# Designing a minibinder for ribosomal RNA large subunit methyltransferase H

The target is bacterial ribosomal RNA large subunit methyltransferase H.

Target sequence: MLKITILAVGKLKKEYYKKAFDEYLKMIAPYASVKIEELAPEPFYDNSDKEKIKEKESLKIIKYLDKFPQTKVIVLDEGGKEFQSKMFSQFLFKNETEHIIFVIGGTLGFGREIFNYKNAIRISLSQMTFPHEMVRVILVEQIYRTIAINKNKSYHY

Starting binder: MSKLEEIREFLRSFVDFSSIFENVARIIRKFAKVLNDGEDPKKDMEEIYKSKAKSLDEEEREFASEIYEVFMKALSS

Predicted complex (target, then binder):
């Protein structure tokens, strides 16, 4: 069974995002084992050095990823390669994929350390700008959509 | 993929995404319809939102507002 890890900085705070997210996890569960790893965000204030905060958060992410050196890593970043629905099908169902880690950064985004991480593929879900917590929900919706297409070819309707 | 086509794709996804709140999903379906059929999709979506958001409860309105702002920003650029 495919294993999916969603590695995210911070928690969902809005109840409607929690509800939507949990519903998609239930829908994915028959087809893939999904693990949610939430890393504590670095605290910051108006006068905080934002680049140092991003660096610290990215290093926490890398510390987690280093435990899985053979695992495919997809970093969700606005500056990444534009997403197409076929790309998720290739990520999830191409030969020998046993485990995939999707990475969602904190509200400030990523430090540059993550962009040079070995085996990481940077993708952008859309050219549109999403509220930070919405990104996590869009991700699981896209994962479910990709699974449904692969299973029955009729989800697009 | 053109930007308008990307917006259409995400509107379809957001109908499903918002389905935990039937009243929000109904609004997002109307957005999708005017994007396909309307002469001025941005204006049409603004009119739909203004007329329908008042009937939503607070949680539904916050959720709908976040979705609405995503698409309004996308249509403005």
């Amino acid at each position: 069974m495919l294993k999916i890890t969603i590695l995210a900085v911070g928690k969902l705070k809005k109840e409607y995002y929690k509800k939507a997210f949990d519903e998609y996890l239930k829908m994915i569960a028959p087809y893939a084992s999904v693990k949610i790893e939430e890393l504590a965000p670095e605290p910051f204030y108006d006068n905080s050095d934002k680049e140092k905060i991003k660096e610290k958060e990215s290093l926490k992410i890398i510390k987690y990823l280093d435990k899985f050196p053979q695992t495919k890593v997809i970093v969700l970043d606005e500056g990444g390669k534009e997403f197409q629905s076929k790309m998720f099908s290739q990520f999830l169902f191409k030969n020998e994929t046993e485990h995939i880690i999707f990475v969602i950064g904190g509200t400030l985004g990523f430090g540059r350390e993550i962009f040079n991480y070995k085996n990481a593929i940077r993708i952008s879900l859309s050219q549109m700008t999403f509220p930070h917590e919405m990104v996590r929900v869009i991700l699981v919706e896209q994962i479910y959509r990709t699974i449904a297409i692969n299973k029955n070819k009729s989800y697009h309707y | 993929m053109s930007k308008l086509e990307e917006i259409r794709e995400f509107l379809r996804s957001f109908v499903d995404f918002s389905s935990i709140f039937e009243n929000v999903a109904r609004i997002i379906r109307k957005f999708a319809k005017v994007l396909n059929d309307g002469e001025d999709p941005k204006k049409d979506m603004e009119e739909i939102y203004k007329s329908k958001a008042k009937s939503l409860d607070e949680e539904e309105r916050e959720f709908a507002s976040e979705i609405y702002e995503v698409f309004m920003k996308a249509l403005s650029s």

Every structure and every effect on binding described here is a computed prediction, not a measurement.

## Round 1: S13V

Q: What happens when Ser13, in the binder's first helix, becomes valine?

A: S13V ranks about level with the starting design, which remains the incumbent, the best design so far. Serine hydrogen-bonds to the target's Arg145, whereas valine has no hydroxyl and rests against the target's Glu141. The binder's Phe10 and Phe17 also gain contact with the target's Ile138, so added packing may offset the lost bond.

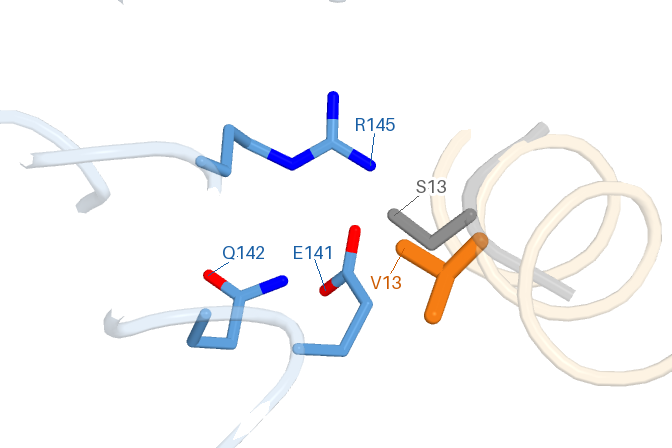
S13V beside the target's Glu141, Gln142 and Arg145, with the old side chain gray, the new one orange and target residues blue. Throughout, dashed lines are the polar contacts of just the one model drawn; the text follows the consensus of the predictions, so the two can differ.

## Round 2: D16S

Q: Further along that helix, how does serine compare with the binder's Asp16?

A: D16S ranks better and becomes the incumbent. Aspartate places a negative charge near the target's Glu141. Serine removes that pairing, keeps the backbone hydrogen bond to the target's Tyr24 and adds a side-chain bond to the same residue. The binder's Phe10 also reaches the target's Leu125. Relief of repulsion and the new bond probably both help.

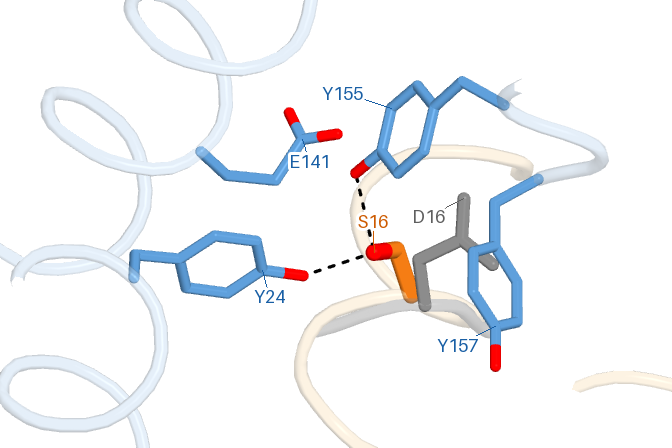
D16S with the target's Tyr24, Glu141, Tyr155 and Tyr157.

## Round 3: F10M/S13T/V70P

Q: What comes of changing binder positions 10 and 13 in the first helix and 70 in the fourth?

A: F10M/S13T/V70P ranks far worse and is dropped. In the incumbent, Phe10 and Val70 cover a largely hydrophobic target patch that includes Met128, Phe130, Met134 and Ile138, while Ser13 bonds to the target's Glu141 and Gln142. None of the replacements holds a steady contact, and the binder shifts. Proline may disrupt the helix and methionine may fit less well than a ring, but the substitutions cannot be judged separately.

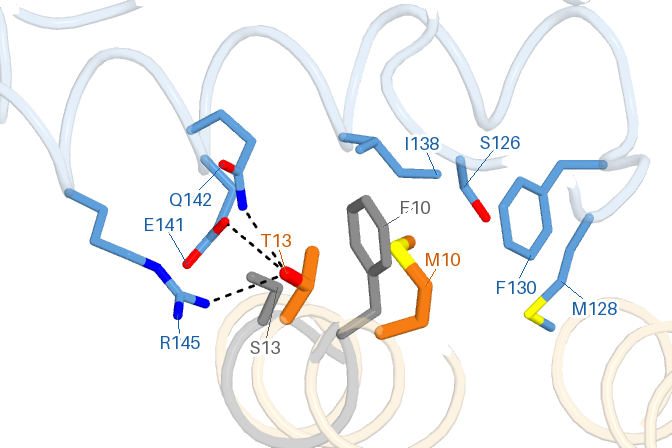
F10M and S13T near the target's Met128, Phe130, Ile138, Glu141 and Gln142.

## Round 4: I20F

Q: How does an aromatic ring fare in place of the binder's loop residue Ile20?

A: The ranking hardly moves with I20F, and isoleucine stays. It lies against the target's Tyr16, Lys19 and Ala20, while phenylalanine keeps Ala20 and reaches Glu23, Tyr24 and Met27. Elsewhere, the binder's Glu62 meets the target's Lys14, but the binder's Glu59 loses its salt bridge to Lys19. This looks like an even exchange.

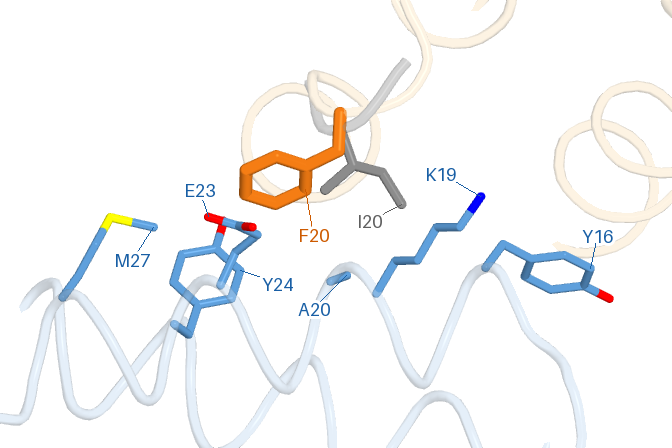
I20F among the target's Tyr16, Lys19, Ala20, Glu23, Tyr24 and Met27.

## Round 5: E59W

Q: What does tryptophan do at Glu59, in the binder's fourth helix?

A: With E59W the design ranks far worse, so the incumbent stands. The salt bridge to the target's Lys19 gives way to packing against the target's Tyr16. The binder's Ile20 loses touch with that tyrosine, and its Val70 with the target's Met128. Because the losses extend well beyond the substitution, the bulky ring may be disturbing how the binder sits.

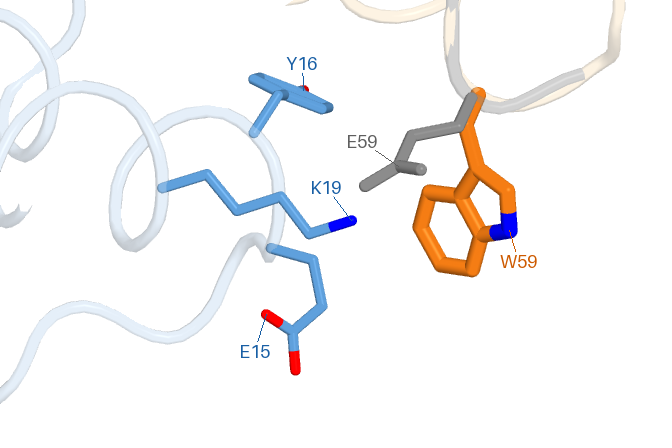
E59W beside the target's Glu15, Tyr16 and Lys19.

## Round 6: K3T

Q: And if Lys3, near the start of the binder's first helix, becomes threonine?

A: K3T ranks much the same and is not kept. Lysine only grazes the target's Gln127, and threonine has no lasting contact. There seems to be little at stake here.

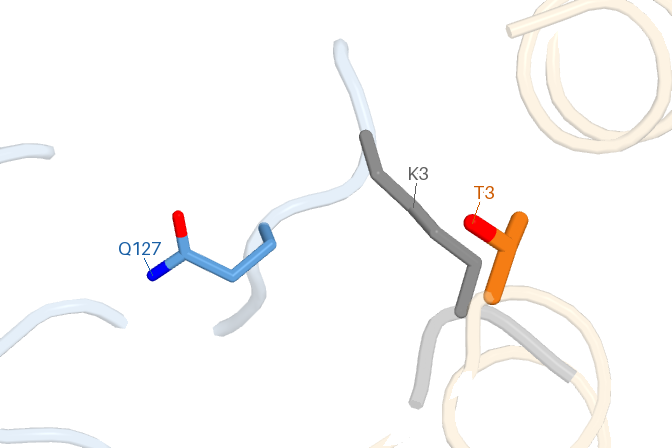
K3T near the target's Gln127.

## Round 7: E66M

Q: What follows when methionine replaces Glu66 in the binder's fourth helix?

A: E66M ranks far worse than the incumbent and is discarded. Glutamate lies against the target's Tyr16, Tyr17 and Pro131 and hydrogen-bonds to Tyr17. Methionine is similar in length but cannot match a carboxylate as a hydrogen-bond acceptor. The binder adopts another pose, with Met66 against the target's Tyr24 and Tyr144, which suggests that the acidic group helps fix its orientation.

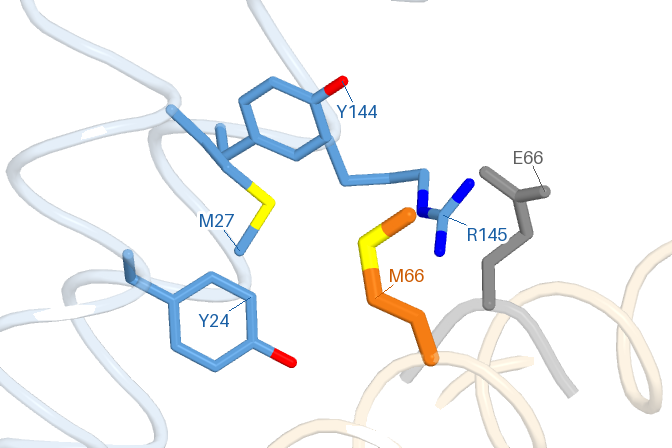
E66M with the target's Tyr24, Met27, Tyr144 and Arg145, the old binder overlaid on the new pose.

## Round 8: S16M/I20M/E62I

Q: How does the binder respond to methionines at positions 16 and 20 and isoleucine at 62, in its fourth helix?

A: S16M/I20M/E62I ranks far worse, leaving the incumbent in place. Gone are Ser16's bonds to the target's Tyr24, Ile20's packing around the target's Lys19, and Glu62's salt bridge to the target's Lys14. The binder docks differently, with neither methionine steadily engaged and Ile62 against the target's Tyr155, His156 and Tyr157. Losing polar contacts that set the pose could explain this, though no single substitution can be blamed.

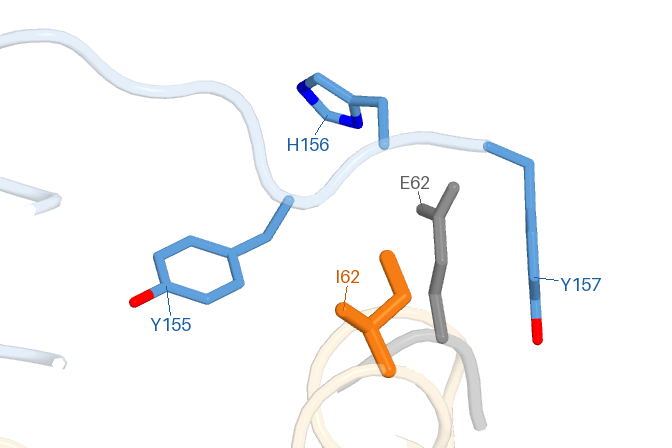
E62I with the target's Tyr155, His156 and Tyr157, the old binder overlaid on the new pose.

## Round 9: K43A

Q: What is the effect of trimming Lys43, in the binder's third helix, to alanine?

A: K43A leaves the ranking essentially unchanged, and lysine is retained. Neither side chain makes a steady contact with the target, which fits the lack of effect.

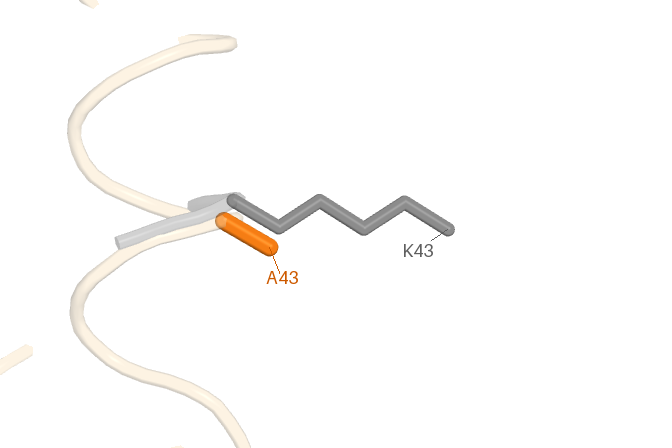
K43A, with no target residue close enough to be drawn.

## Round 10: K3E/S13N/I20E

Q: What about glutamates at binder positions 3 and 20, together with asparagine at 13?

A: K3E/S13N/I20E ranks far worse and is set aside. Asn13 still touches the target's Glu141 and now bonds to its Arg145, but neither new glutamate finds a steady partner. Ile20's packing disappears, and the binder's Glu6, Phe10 and Phe14 lose packing against the target's Ser126, Leu125 and Phe130, respectively. A charge may suit position 20 poorly, since isoleucine and phenylalanine both pack there, but this round does not isolate it.

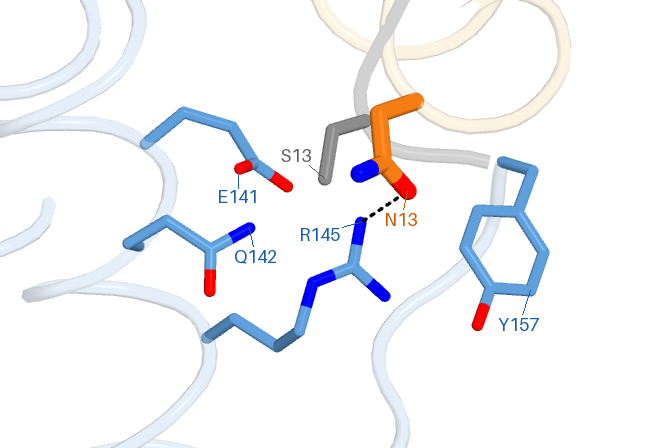
S13N with the target's Glu141, Gln142, Arg145 and Tyr157.

## Round 11: E6D/F21Y/D44E

Q: How do conservative swaps in the binder's first helix, the following loop and the third helix add up?

A: E6D/F21Y/D44E ranks better, and all three substitutions pass into the new incumbent. The shorter Asp6 keeps the hydrogen bonds to the target's Ser126 and the Gln127 backbone without sitting close to the target's negative Glu82. Tyr21 preserves the packing on the target's Tyr16 and adds a hydrogen bond to its Lys19. Binder position 44 has no steady contact before or after.

Less repulsion and the new bond are plausible causes, though neither is tested alone. The gain comes even as the binder's Glu59 and Glu62 lose their salt bridges, so the lost bridge alone probably does not explain round 5.

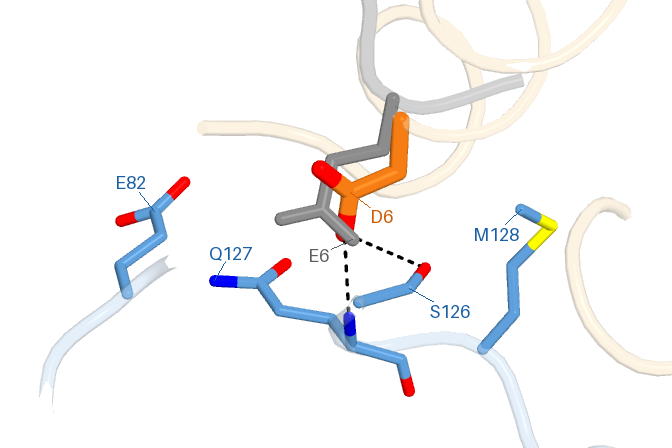
E6D beside the target's Glu82, Ser126, Gln127 and Met128.

## Round 12: E9Y

Q: Where does tyrosine at Glu9, in the binder's first helix, leave the design?

A: E9Y ranks about even with the incumbent and is not adopted in this round. Glutamate just brushes the target's Ser85. Tyrosine packs against the target's Phe83, Ser85 and Gln142 and hydrogen-bonds to Gln142, while the backbone of the binder's Met1 bonds to the target's Glu82. The contacts do not explain why these additions bring no gain.

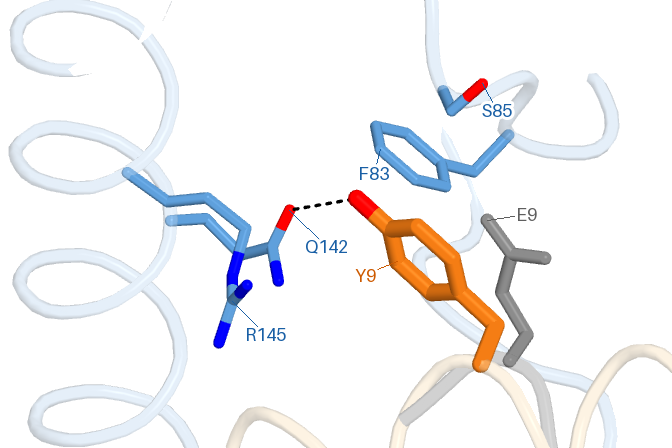
E9Y with the target's Phe83, Ser85, Gln142 and Arg145.

## Round 13: F10L/E66F/A74M

Q: What results from leucine at binder position 10, with phenylalanine at 66 and methionine at 74 in the fourth helix?

A: F10L/E66F/A74M ranks far worse and goes no further. The variant has no reliable predicted pose, so its contacts cannot be read. It gives up Phe10's broad packing, removes Glu66's bond to the target's Tyr17 and enlarges Ala74, which sits against the target's Met128. Round 7 makes the loss of the acid a suspect, but any of the three could contribute.

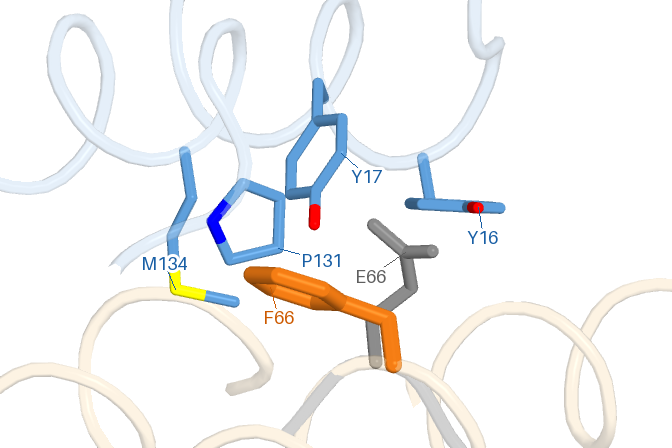
E66F near the target's Tyr16, Tyr17, Pro131 and Met134, with the variant overlaid on the earlier design's pose.

## Round 14: D6E/R12K/E66D

Q: What if binder positions 6, 12 and 66 change side chains but keep their charges?

A: D6E/R12K/E66D ranks about the same, so nothing is carried forward. Glu6 again approaches the target's Glu82. Lys12 sheds arginine's closeness to the target's positive Arg145, but trades a bond to the target's Tyr157 backbone for packing on that residue. Asp66 hydrogen-bonds to the target's Tyr16 and Tyr17, and the binder's Glu62 bridges to the target's Lys14. Opposing effects may cancel, and either acid appears workable at position 66.

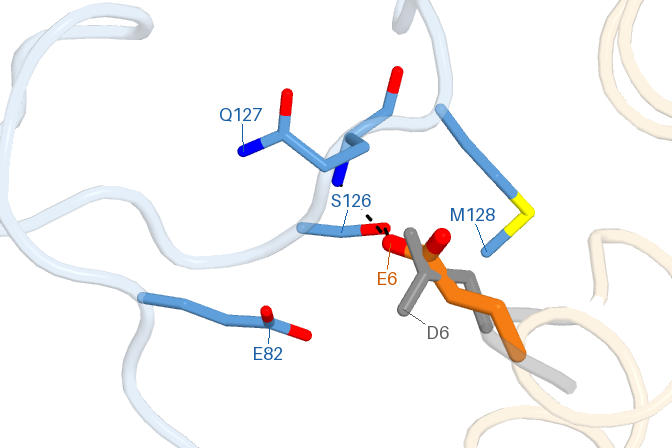
D6E beside the target's Glu82, Ser126, Gln127 and Met128.

## Round 15: E62D

Q: Does shortening the binder's Glu62 to aspartate alter the ranking?

A: E62D ends in a virtual tie, and glutamate stays. Aspartate keeps the packing on the target's Tyr16 and adds a hydrogen bond to it, along with a salt bridge to the target's Lys14. Such bonds may be worth little if they must compete with water.

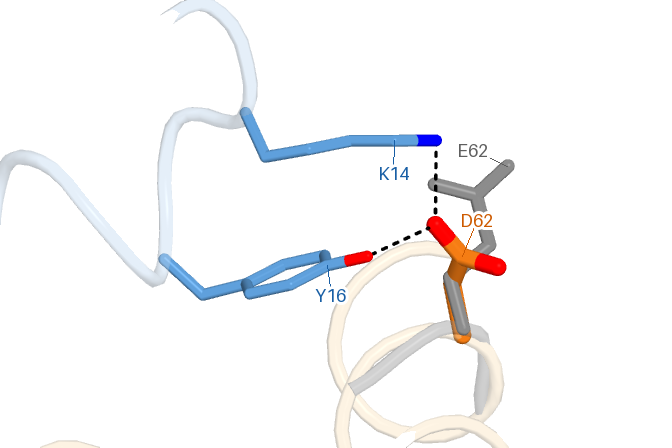
E62D with the target's Lys14 and Tyr16.

## Round 16: E9Y/S13V/F17M

Q: What happens when tyrosine at 9 and valine at 13 join methionine at 17, all in the binder's first helix?

A: E9Y/S13V/F17M ranks better and takes over as the incumbent. Tyr9 packs and hydrogen-bonds with the target's Gln142, while Val13 gives up serine's bonds but still rests on the target's Glu141. Met17 keeps phenylalanine's packing on the target's Met134, Val137 and Ile138, and meets the target's Tyr24 through a backbone hydrogen bond in place of ring packing.

Nearby, the binder's Phe10 exchanges the target's Leu125 for Phe130, its Phe14 gains the target's Ile138, and its Glu59 regains the bridge to the target's Lys19. The binder's Ile7 and Ile20 lose some packing. Flexible methionine may let the helix settle more snugly. E9Y and S13V each made no difference alone in earlier designs, but F17M is never tried alone, so the credit belongs to the combination.

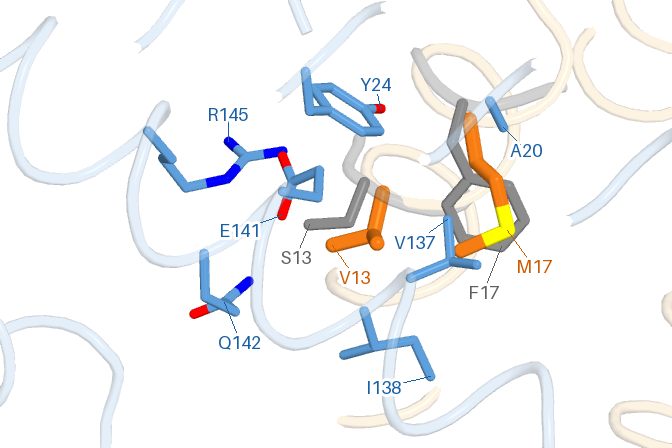
F17M and S13V with the target's Tyr24, Val137, Ile138, Glu141 and Gln142.

## Round 17: E59T/E62L/F71Q

Q: How does the binder's fourth helix take threonine at 59, leucine at 62 and glutamine at 71?

A: E59T/E62L/F71Q ranks on a par with the incumbent, which is kept. The salt bridges from positions 59 and 62 to the target's Lys19 and Lys14 vanish, though Leu62 still packs on the target's Tyr16. Gln71, like phenylalanine, only skims the target's Met128. The binder's Glu66 picks up the bridge to Lys14 and a bond to Tyr16, perhaps compensating. Threonine's acceptability at 59 supports bulk as the trouble with tryptophan.

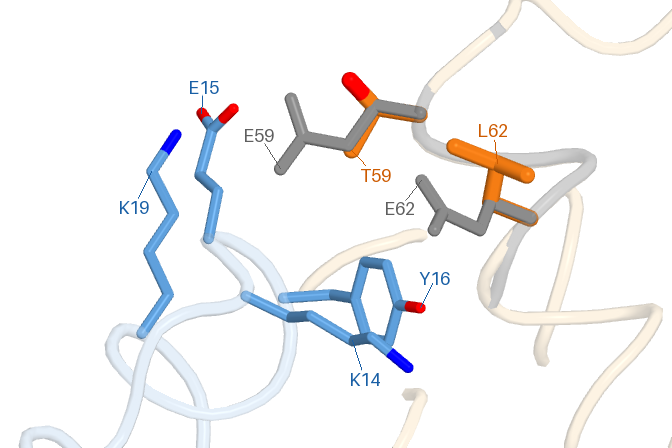
E59T and E62L with the target's Lys14, Glu15, Tyr16 and Lys19.

## The final design

The best design comes from round 16 and carries E6D/E9Y/S13V/D16S/F17M/F21Y/D44E. It ranks far better than the start, and its interface is predicted with confidence.

Final binder: MSKLEDIRYFLRVFVSMSSIYENVARIIRKFAKVLNDGEDPKKEMEEIYKSKAKSLDEEEREFASEIYEVFMKALSS

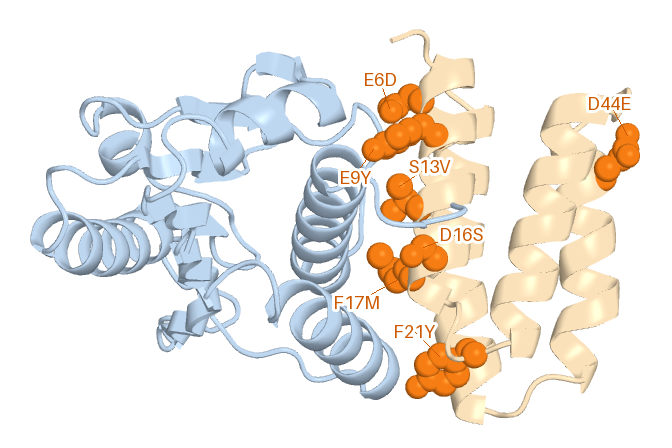
The whole final complex, with the target pale blue, the binder pale orange and side chains that differ from the start as orange spheres.

## What this target wants from a binder

The predictions favor a hydrophobic center, with the binder's Phe10, Phe14, Met17, Val70 and Ala74 covering the target's Met128, Phe130, Met134, Val137 and Ile138. The binder's Tyr21 and Phe63 add aromatic packing on the target's Tyr16, and position 20 accepts isoleucine or phenylalanine.

Around that center, the clearest preferences are an acid at binder position 66, bonded to the target's Tyr17, and a small, neutral serine at 16, bonded to the target's Tyr24. Asp6, Tyr9, Val13, Met17 and Tyr21 in the binder are favored only as parts of combinations. The salt bridges from binder positions 59 and 62 appear replaceable, and positions 3 and 43 seem to matter little.

The predictions argue against a negative charge beside the target's Glu141, tryptophan at binder position 59 and a hydrophobic side chain at 66. Proline at 70, glutamate at 20 and replacements for Phe10 also call for caution, although each ranks worse only in company with other substitutions.